Designing a nanobody against a glutaredoxin domain

How can a binder grip a surface where greasy side chains lie among charges, amides and exposed backbone? Burying nonpolar groups is generally favorable, but a polar group that loses its water needs a new partner. A site made mostly of helices and loops on a eukaryotic glutaredoxin domain-containing protein poses this problem to a nanobody. All structures and binding changes here are computed, not measured in the lab.

Target sequence: MGLLASRPSGSAMDIESTISENDMVVFATSTCPFCAQAISRLQQEGFEPKVIYLDGATRSVLASKTGQTSVPQVFVKSQFIGGCNDGGLGGTLPLLANGTIKEMMES

Starting nanobody: QVQLQESGGGLVAAGGSLRLSCAASGNISSIILTGWYRQAPGKERELVASITRYGDTNYADSVKGRFTISRDNAKNTVYLAMASLKPEDTAVYYCAALRPRPSYSGPSRYKLENYWGQGTQVTVSS

In silico complex, binder last:
Amino acid sequence: MGLLASRPSGSAMDIESTISENDMVVFATSTCPFCAQAISRLQQEGFEPKVIYLDGATRSVLASKTGQTSVPQVFVKSQFIGGCNDGGLGGTLPLLANGTIKEMMES
Amino acid sequence: QVQLQESGGGLVAAGGSLRLSCAASGNISSIILTGWYRQAPGKERELVASITRYGDTNYADSVKGRFTISRDNAKNTVYLAMASLKPEDTAVYYCAALRPRPSYSGPSRYKLENYWGQGTQVTVSS
Repeated sequence: MGLLASRPSGSAMDIESTISENDMVVFATSTCPFCAQAISRLQQEGFEPKVIYLDGATRSVLASKTGQTSVPQVFVKSQFIGGCNDGGLGGTLPLLANGTIKEMMES
Repeated sequence: QVQLQESGGGLVAAGGSLRLSCAASGNISSIILTGWYRQAPGKERELVASITRYGDTNYADSVKGRFTISRDNAKNTVYLAMASLKPEDTAVYYCAALRPRPSYSGPSRYKLENYWGQGTQVTVSS
């Protein structure tokens, strides 16, 4: 396997494609405790989020889209739901607790 | 398409009460979440309260204990009862309903979309 395999670098088009192509996306940074908490709680509920680690350019593009600069930024079925505890539709943990994320993910 | 009509806004003295109504019409059978959001001048729109189709609620910390969201399914109407109002509650209040719509992009046949009302002004005087 290639040792020089690169991660996709984010651009406005890459972010939009990622959101549209995946039912659950978490945009994160690698040292963020709230990102880890949101990801872990989603996994505990049986979901498999697509996790994208942001760089400076992709973080700026995402902030223009959502109006938020903080991480995590979570999307479910292309809808911005917020961060870990707030933002968007109310944040990952509250929306897990009240069953909204499960409802959004039903097929 | 979903149409949402807010009502019940107005002027009220601090400490007073108001009840907002959000009447839904159109293709409403698939709404999974209805919520109230507010936007004060110069600020981002923020969640105030939401209610799922099963009746589970969520509240912003700033309104817990003072505001209550409820639903009357016979009237297809969601209410926000606001008590102990403060000047900081002054904003345009918007109702929004989240529902699926068909989509053929990506792995899912459905995407979720919010439908918004036009807003109702709430002004709390000191």

Numbering runs sequentially along each chain, without an antibody scheme. Mutations are always in the binder, and each variant is compared with its parent, the best design so far.

At the start, all three binding loops make contact. In CDR1, I32 rests on target E103 and M104, and L33 on target T100. In CDR2, R53 forms a salt bridge with target E103. In CDR3, L98 lies against target Q79 and M104, and L112 against target K77 and M104.

Problem: What happens to binding when the nanobody carries D56->I/P100->R?

Solution: Binding probably improves. In CDR2, D56 only grazes target N98, whereas isoleucine packs against it. In CDR3, P100 has no lasting contact, whereas arginine lies against target E106 and hydrogen-bonds to the backbone of target E103 and E106. Nearby, binder T52 gains contact with target N98, though binder L112 loses a backbone hydrogen bond to target K77. Either mutation could explain the gain, and both are carried forward.

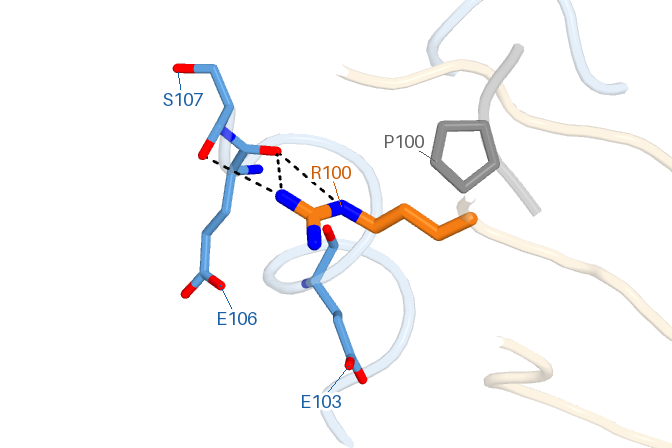
P100->R with target E103, E106 and S107, showing the old side chain in gray, the new in orange and target residues in blue. Throughout, dashed lines are the polar contacts of just the one model drawn; the discussion ignores those that don't recur across predictions.

Problem: Is the effect of N114->L on affinity positive, negative, or null?

Solution: Positive, by prediction. This CDR3 position trades a hydrogen bond to target Q79 for packing against target L89. Binder framework residue Y37 also gains packing with that leucine and a hydrogen bond to its backbone. Covering a nonpolar side chain seems worth more than the lost polar contact. This variant becomes the parent.

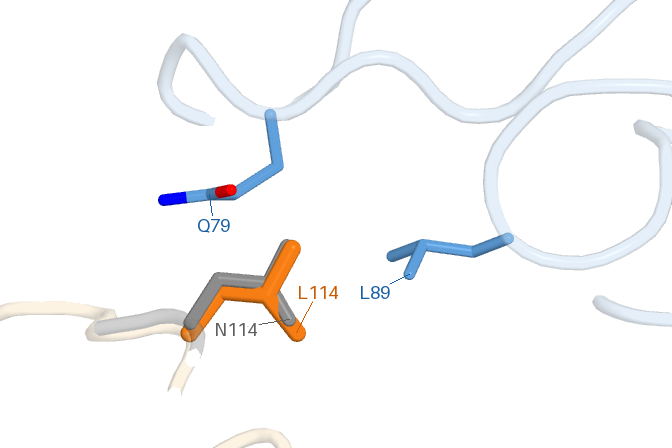
N114->L with target Q79 and L89.

Problem: Is L98->H/R100->S likely to make the binder stickier?

Solution: No, likely far less sticky. In the parent, L98 covers target Q79 and M104, and R100 engages target E103 and E106. The variant cannot be placed reliably, so its contacts are unknown. Polar histidine may suit the methionine poorly, and serine may be too short to replace arginine.

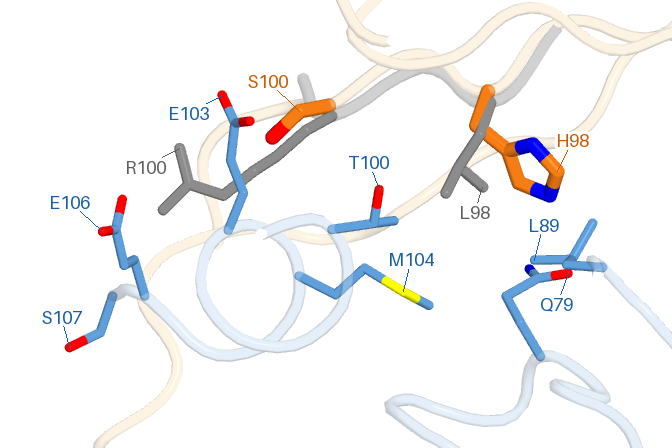
L98->H/R100->S overlaid on the parent's pose, with target Q79, E103, M104 and E106.

Problem: If the binder carried N58->K/L114->D, would binding get stronger?

Solution: No, it is predicted to weaken greatly. The parent's N58, in CDR2, hydrogen-bonds to the backbone of target P94 and touches target N98, while its L114 covers target L89. Both mutations put a charge where a neutral residue made contact, but with no trustworthy pose and two changes at once, this variant cannot apportion blame.

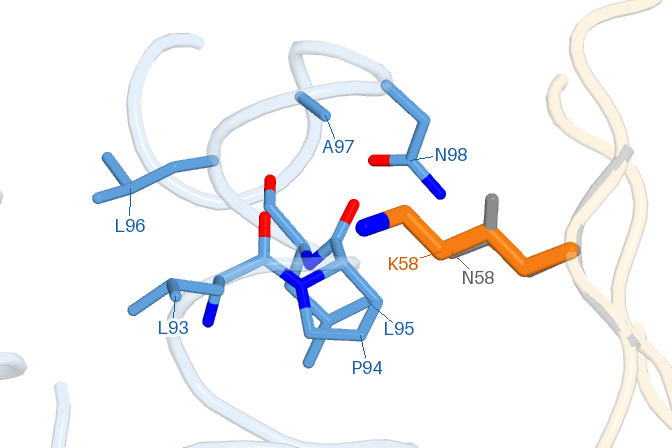
N58->K overlaid on the parent's pose, with target P94, L95 and N98.

Problem: Would you keep a variant with L114->D alone, or drop it?

Solution: Drop it; predicted binding suffers badly. Aspartate gives up target L89 and merely brushes target Q79, and binder R100 stops packing against target E106. A carboxylate is presumably a poor neighbor for the target leucine. This mutation could account for the previous result by itself, leaving the effect of N58->K unknown.

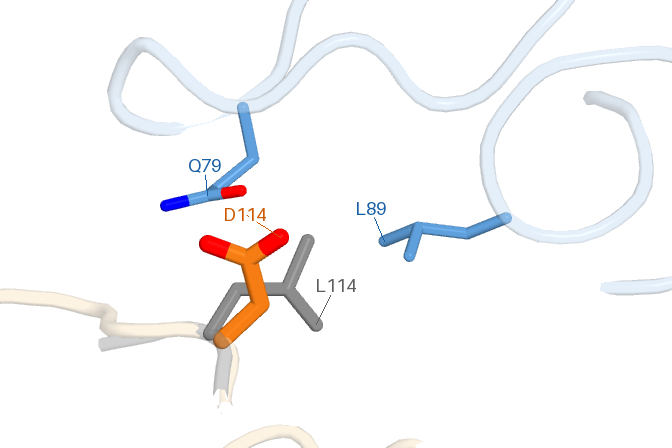
L114->D with target Q79 and L89.

Problem: What happens to binding with I32->L?

Solution: Binding probably deteriorates. Both isomers rest on target E103, so the local contact does not explain it. Elsewhere, binder Y37 loses its hydrogen bond to target L89, and binder L47 leaves target G90. Different branching in CDR1 may subtly alter how the nanobody sits.

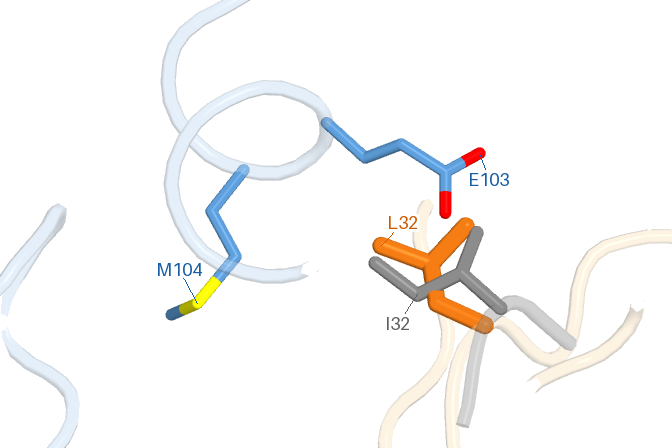
I32->L with target E103 and M104.

Problem: Is the effect of R53->H/R100->Q on affinity positive, negative, or null?

Solution: Strongly negative, as computed. H53 still hydrogen-bonds to target E103, but the salt bridge is gone. Q100 keeps the bond to that glutamate's backbone and adds one to target S107, but loses target E106. Removing two positive charges beside two glutamates plausibly costs more than neutral hydrogen bonds repay.

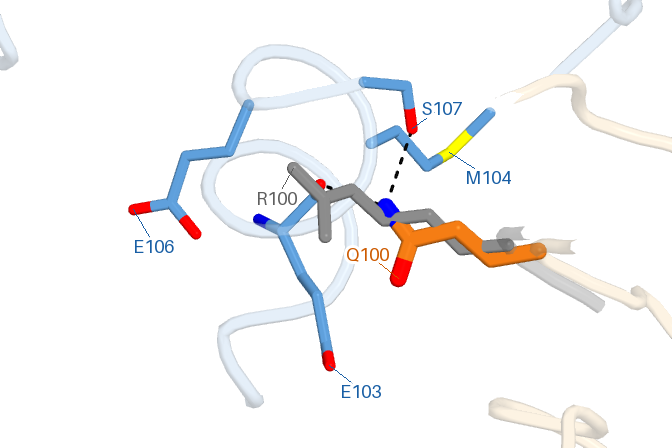
R100->Q with target E103, M104, E106 and S107.

Problem: Is Y104->P likely to make the binder stickier?

Solution: No, binding is likely unchanged. Neither tyrosine nor proline at this CDR3 position stays in touch with the target, which may be why so drastic a swap is tolerated. The parent stays.

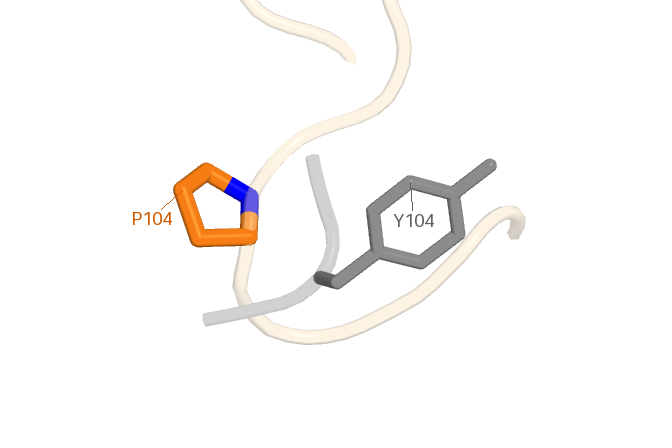
Y104->P, with no target residue near enough to draw.

Problem: If the binder carried S50->G/Y54->F/S108->Q/R109->G, would binding get stronger?

Solution: No, it is expected to weaken. The glycines remove faint contacts with target N98 and S107, while F54 skims target E103 as tyrosine does. Q108 exchanges a light touch on target K77 for a hydrogen bond to target D23, and binder N58 and Y110 gain hydrogen bonds too. The contacts do not explain the loss, though the glycines' added flexibility might.

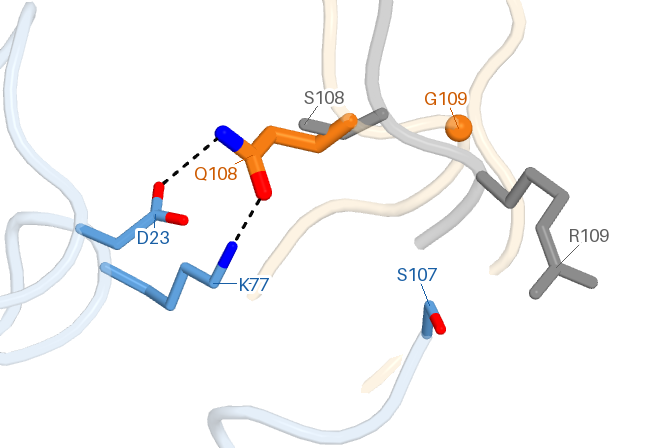
S108->Q/R109->G with target D23, K77 and S107.

Problem: Would you keep the I32->Y/R100->K variant or drop it?

Solution: Drop it; modelled binding falls sharply. Y32 adds hydrogen bonds to target E103 and the backbone of target T100, but K100 loses arginine's backbone bonds and only grazes target S107. The nanobody shifts, and its Y37 and L47 come off target L89 and G90. Tyrosine's bulk or lysine's lack of a broad hydrogen-bonding tip could be responsible.

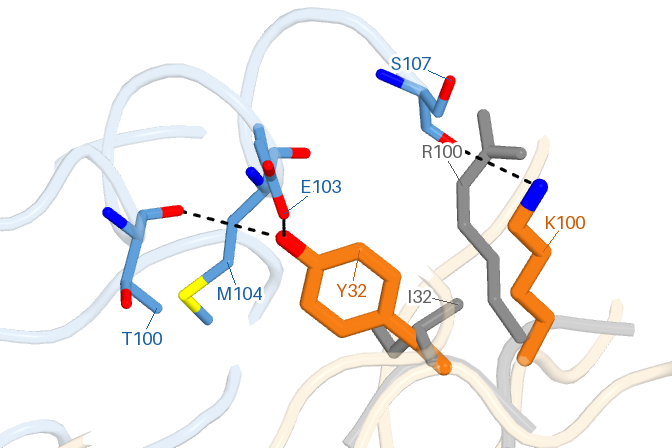
I32->Y/R100->K with target T100, E103, M104 and S107, the parent overlaid on the variant's pose.

Problem: What happens to binding with L33->R/L98->I?

Solution: Binding probably deteriorates severely. The parent's L33 sits loosely by target L95, N98 and T100, and its L98 meets target Q79 and M104. No dependable pose emerges for the variant. Arginine may be hard to accommodate, or isoleucine's branching may spoil the fit at position 98.

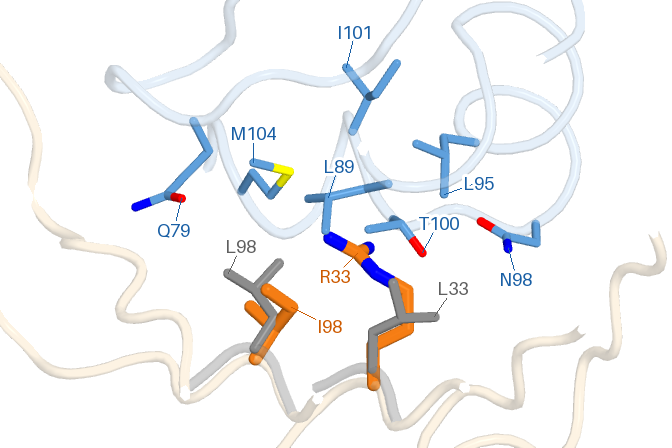
L33->R/L98->I overlaid on the parent's pose, with target Q79, L95, N98, T100 and M104.

Problem: Is the effect of R109->H on affinity positive, negative, or null?

Solution: About null, by prediction. This CDR3 arginine scarcely reaches target S107, and histidine makes no lasting contact, so there seems little to lose. The parent is retained.

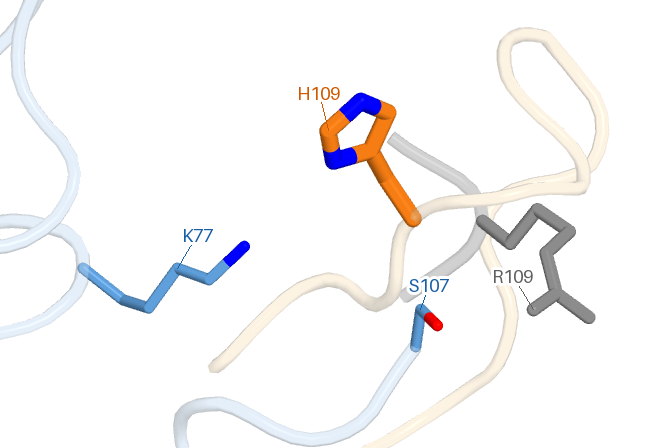
R109->H with target K77 and S107.

Problem: Is I56->V/L112->R likely to make the binder stickier?

Solution: No, likely much less sticky. The parent's I56 touches target N98, while its L112 nestles among target K77, Q79 and M104. The variant's placement is uncertain. Arginine would bring positive charge beside a lysine and a nonpolar methionine, making it the likelier culprit, though the shorter valine may contribute.

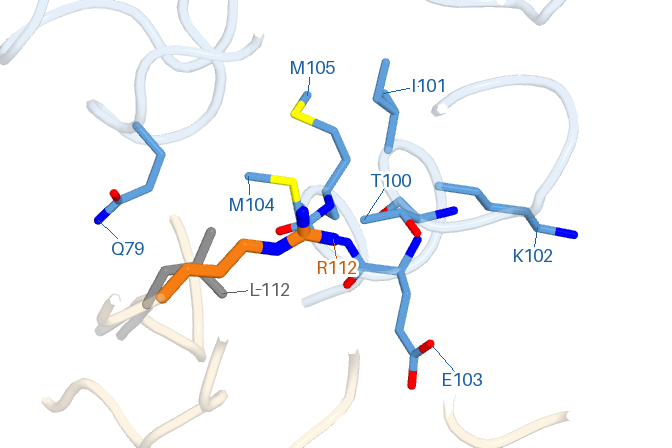
L112->R overlaid on the parent's pose, with target Q79, E103 and M104.

Problem: If the binder carried T52->R/R53->S/Y54->H/L112->I, would binding get stronger?

Solution: No, a large weakening is predicted. R52 takes over the salt bridge to target E103 and bonds to the backbone of target N98, while S53 and H54 disengage. I112 keeps target M104 but packs against target L89 in place of K77 and Q79. The nanobody moves, taking its I32 off target E103 and its Y37 off target L89. Relocating a salt bridge apparently does not preserve the surrounding fit.

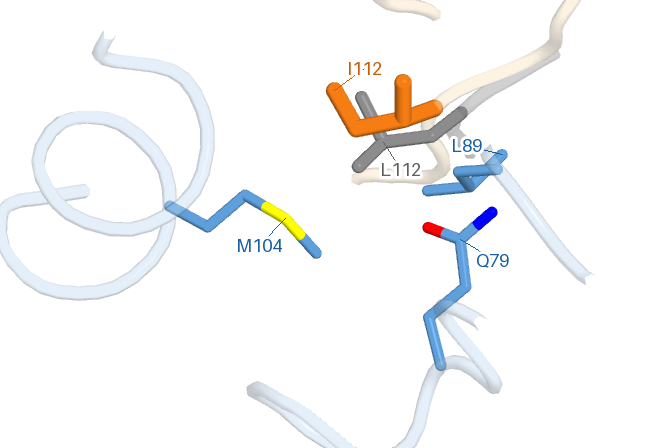
L112->I with target Q79, L89 and M104, the parent overlaid on the variant's pose.

Problem: Would you keep the R109->Q variant or drop it?

Solution: Either way; predicted binding hardly shifts. Like histidine, glutamine loses only a marginal contact with target S107, suggesting that this charge is dispensable. The parent keeps R109.

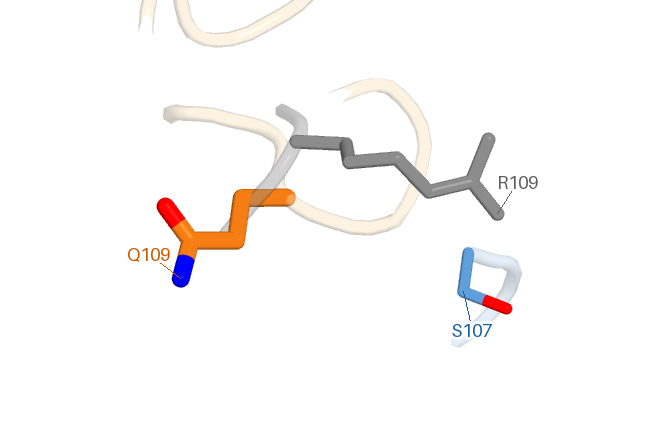
R109->Q with target S107.

Problem: What happens to binding with I28->V/N58->D/R99->A/S103->V?

Solution: Binding probably improves. Binder position 28 in CDR1 and positions 99 and 103 in CDR3 have no persistent target contact before or after. D58 gives up asparagine's bond to the backbone of target P94 and hydrogen-bonds to target N98, whose amide is a natural partner for a carboxylate. Binder Y37 moves from target L89 to the backbone of target G88, and binder L47 leaves target G90. Although only D58 among the mutated residues touches the target, the others may act through loop shape or charge. All four are kept.

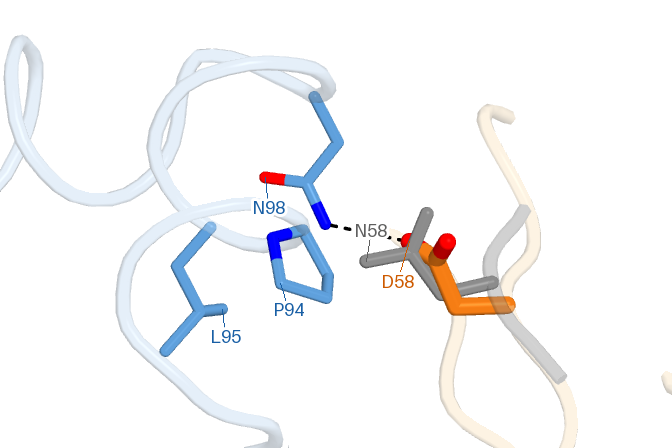
N58->D with target P94, L95 and N98.

This variant is the best overall, carrying I28->V/D56->I/N58->D/R99->A/P100->R/S103->V/N114->L. It is predicted to bind far better than the start, with a confidently modelled interface.

Final nanobody: QVQLQESGGGLVAAGGSLRLSCAASGNVSSIILTGWYRQAPGKERELVASITRYGITDYADSVKGRFTISRDNAKNTVYLAMASLKPEDTAVYYCAALARRPVYSGPSRYKLELYWGQGTQVTVSS

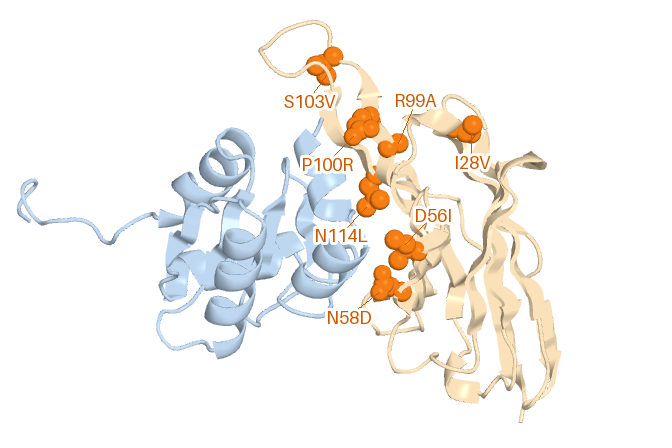
The final complex, with the target pale blue, the binder pale orange and side chains that differ from the start as orange spheres.

The predictions favor a nonpolar CDR3 contact surface, with binder L98 and L112 on target M104 and binder L114 on target L89. Position 114 has the cleanest evidence, since leucine beats both asparagine and aspartate in single mutations. Isoleucine likewise beats leucine at binder position 32.

Around target E103 and E106, they favor arginines at binder positions 53 and 100, one for a salt bridge and one for backbone hydrogen bonding. Around target N98, they favor packing from binder T52 and I56 and a hydrogen bond from binder D58. These preferences, like those for binder L98 and L112, rest on combined mutations and are less certain.

Binder positions 104 and 109 tolerate the substitutions tried. The predictions argue against putting polar or charged groups in place of the contact leucines, removing the arginines that face the target's glutamates, and accepting new hydrogen bonds at the cost of the overall fit.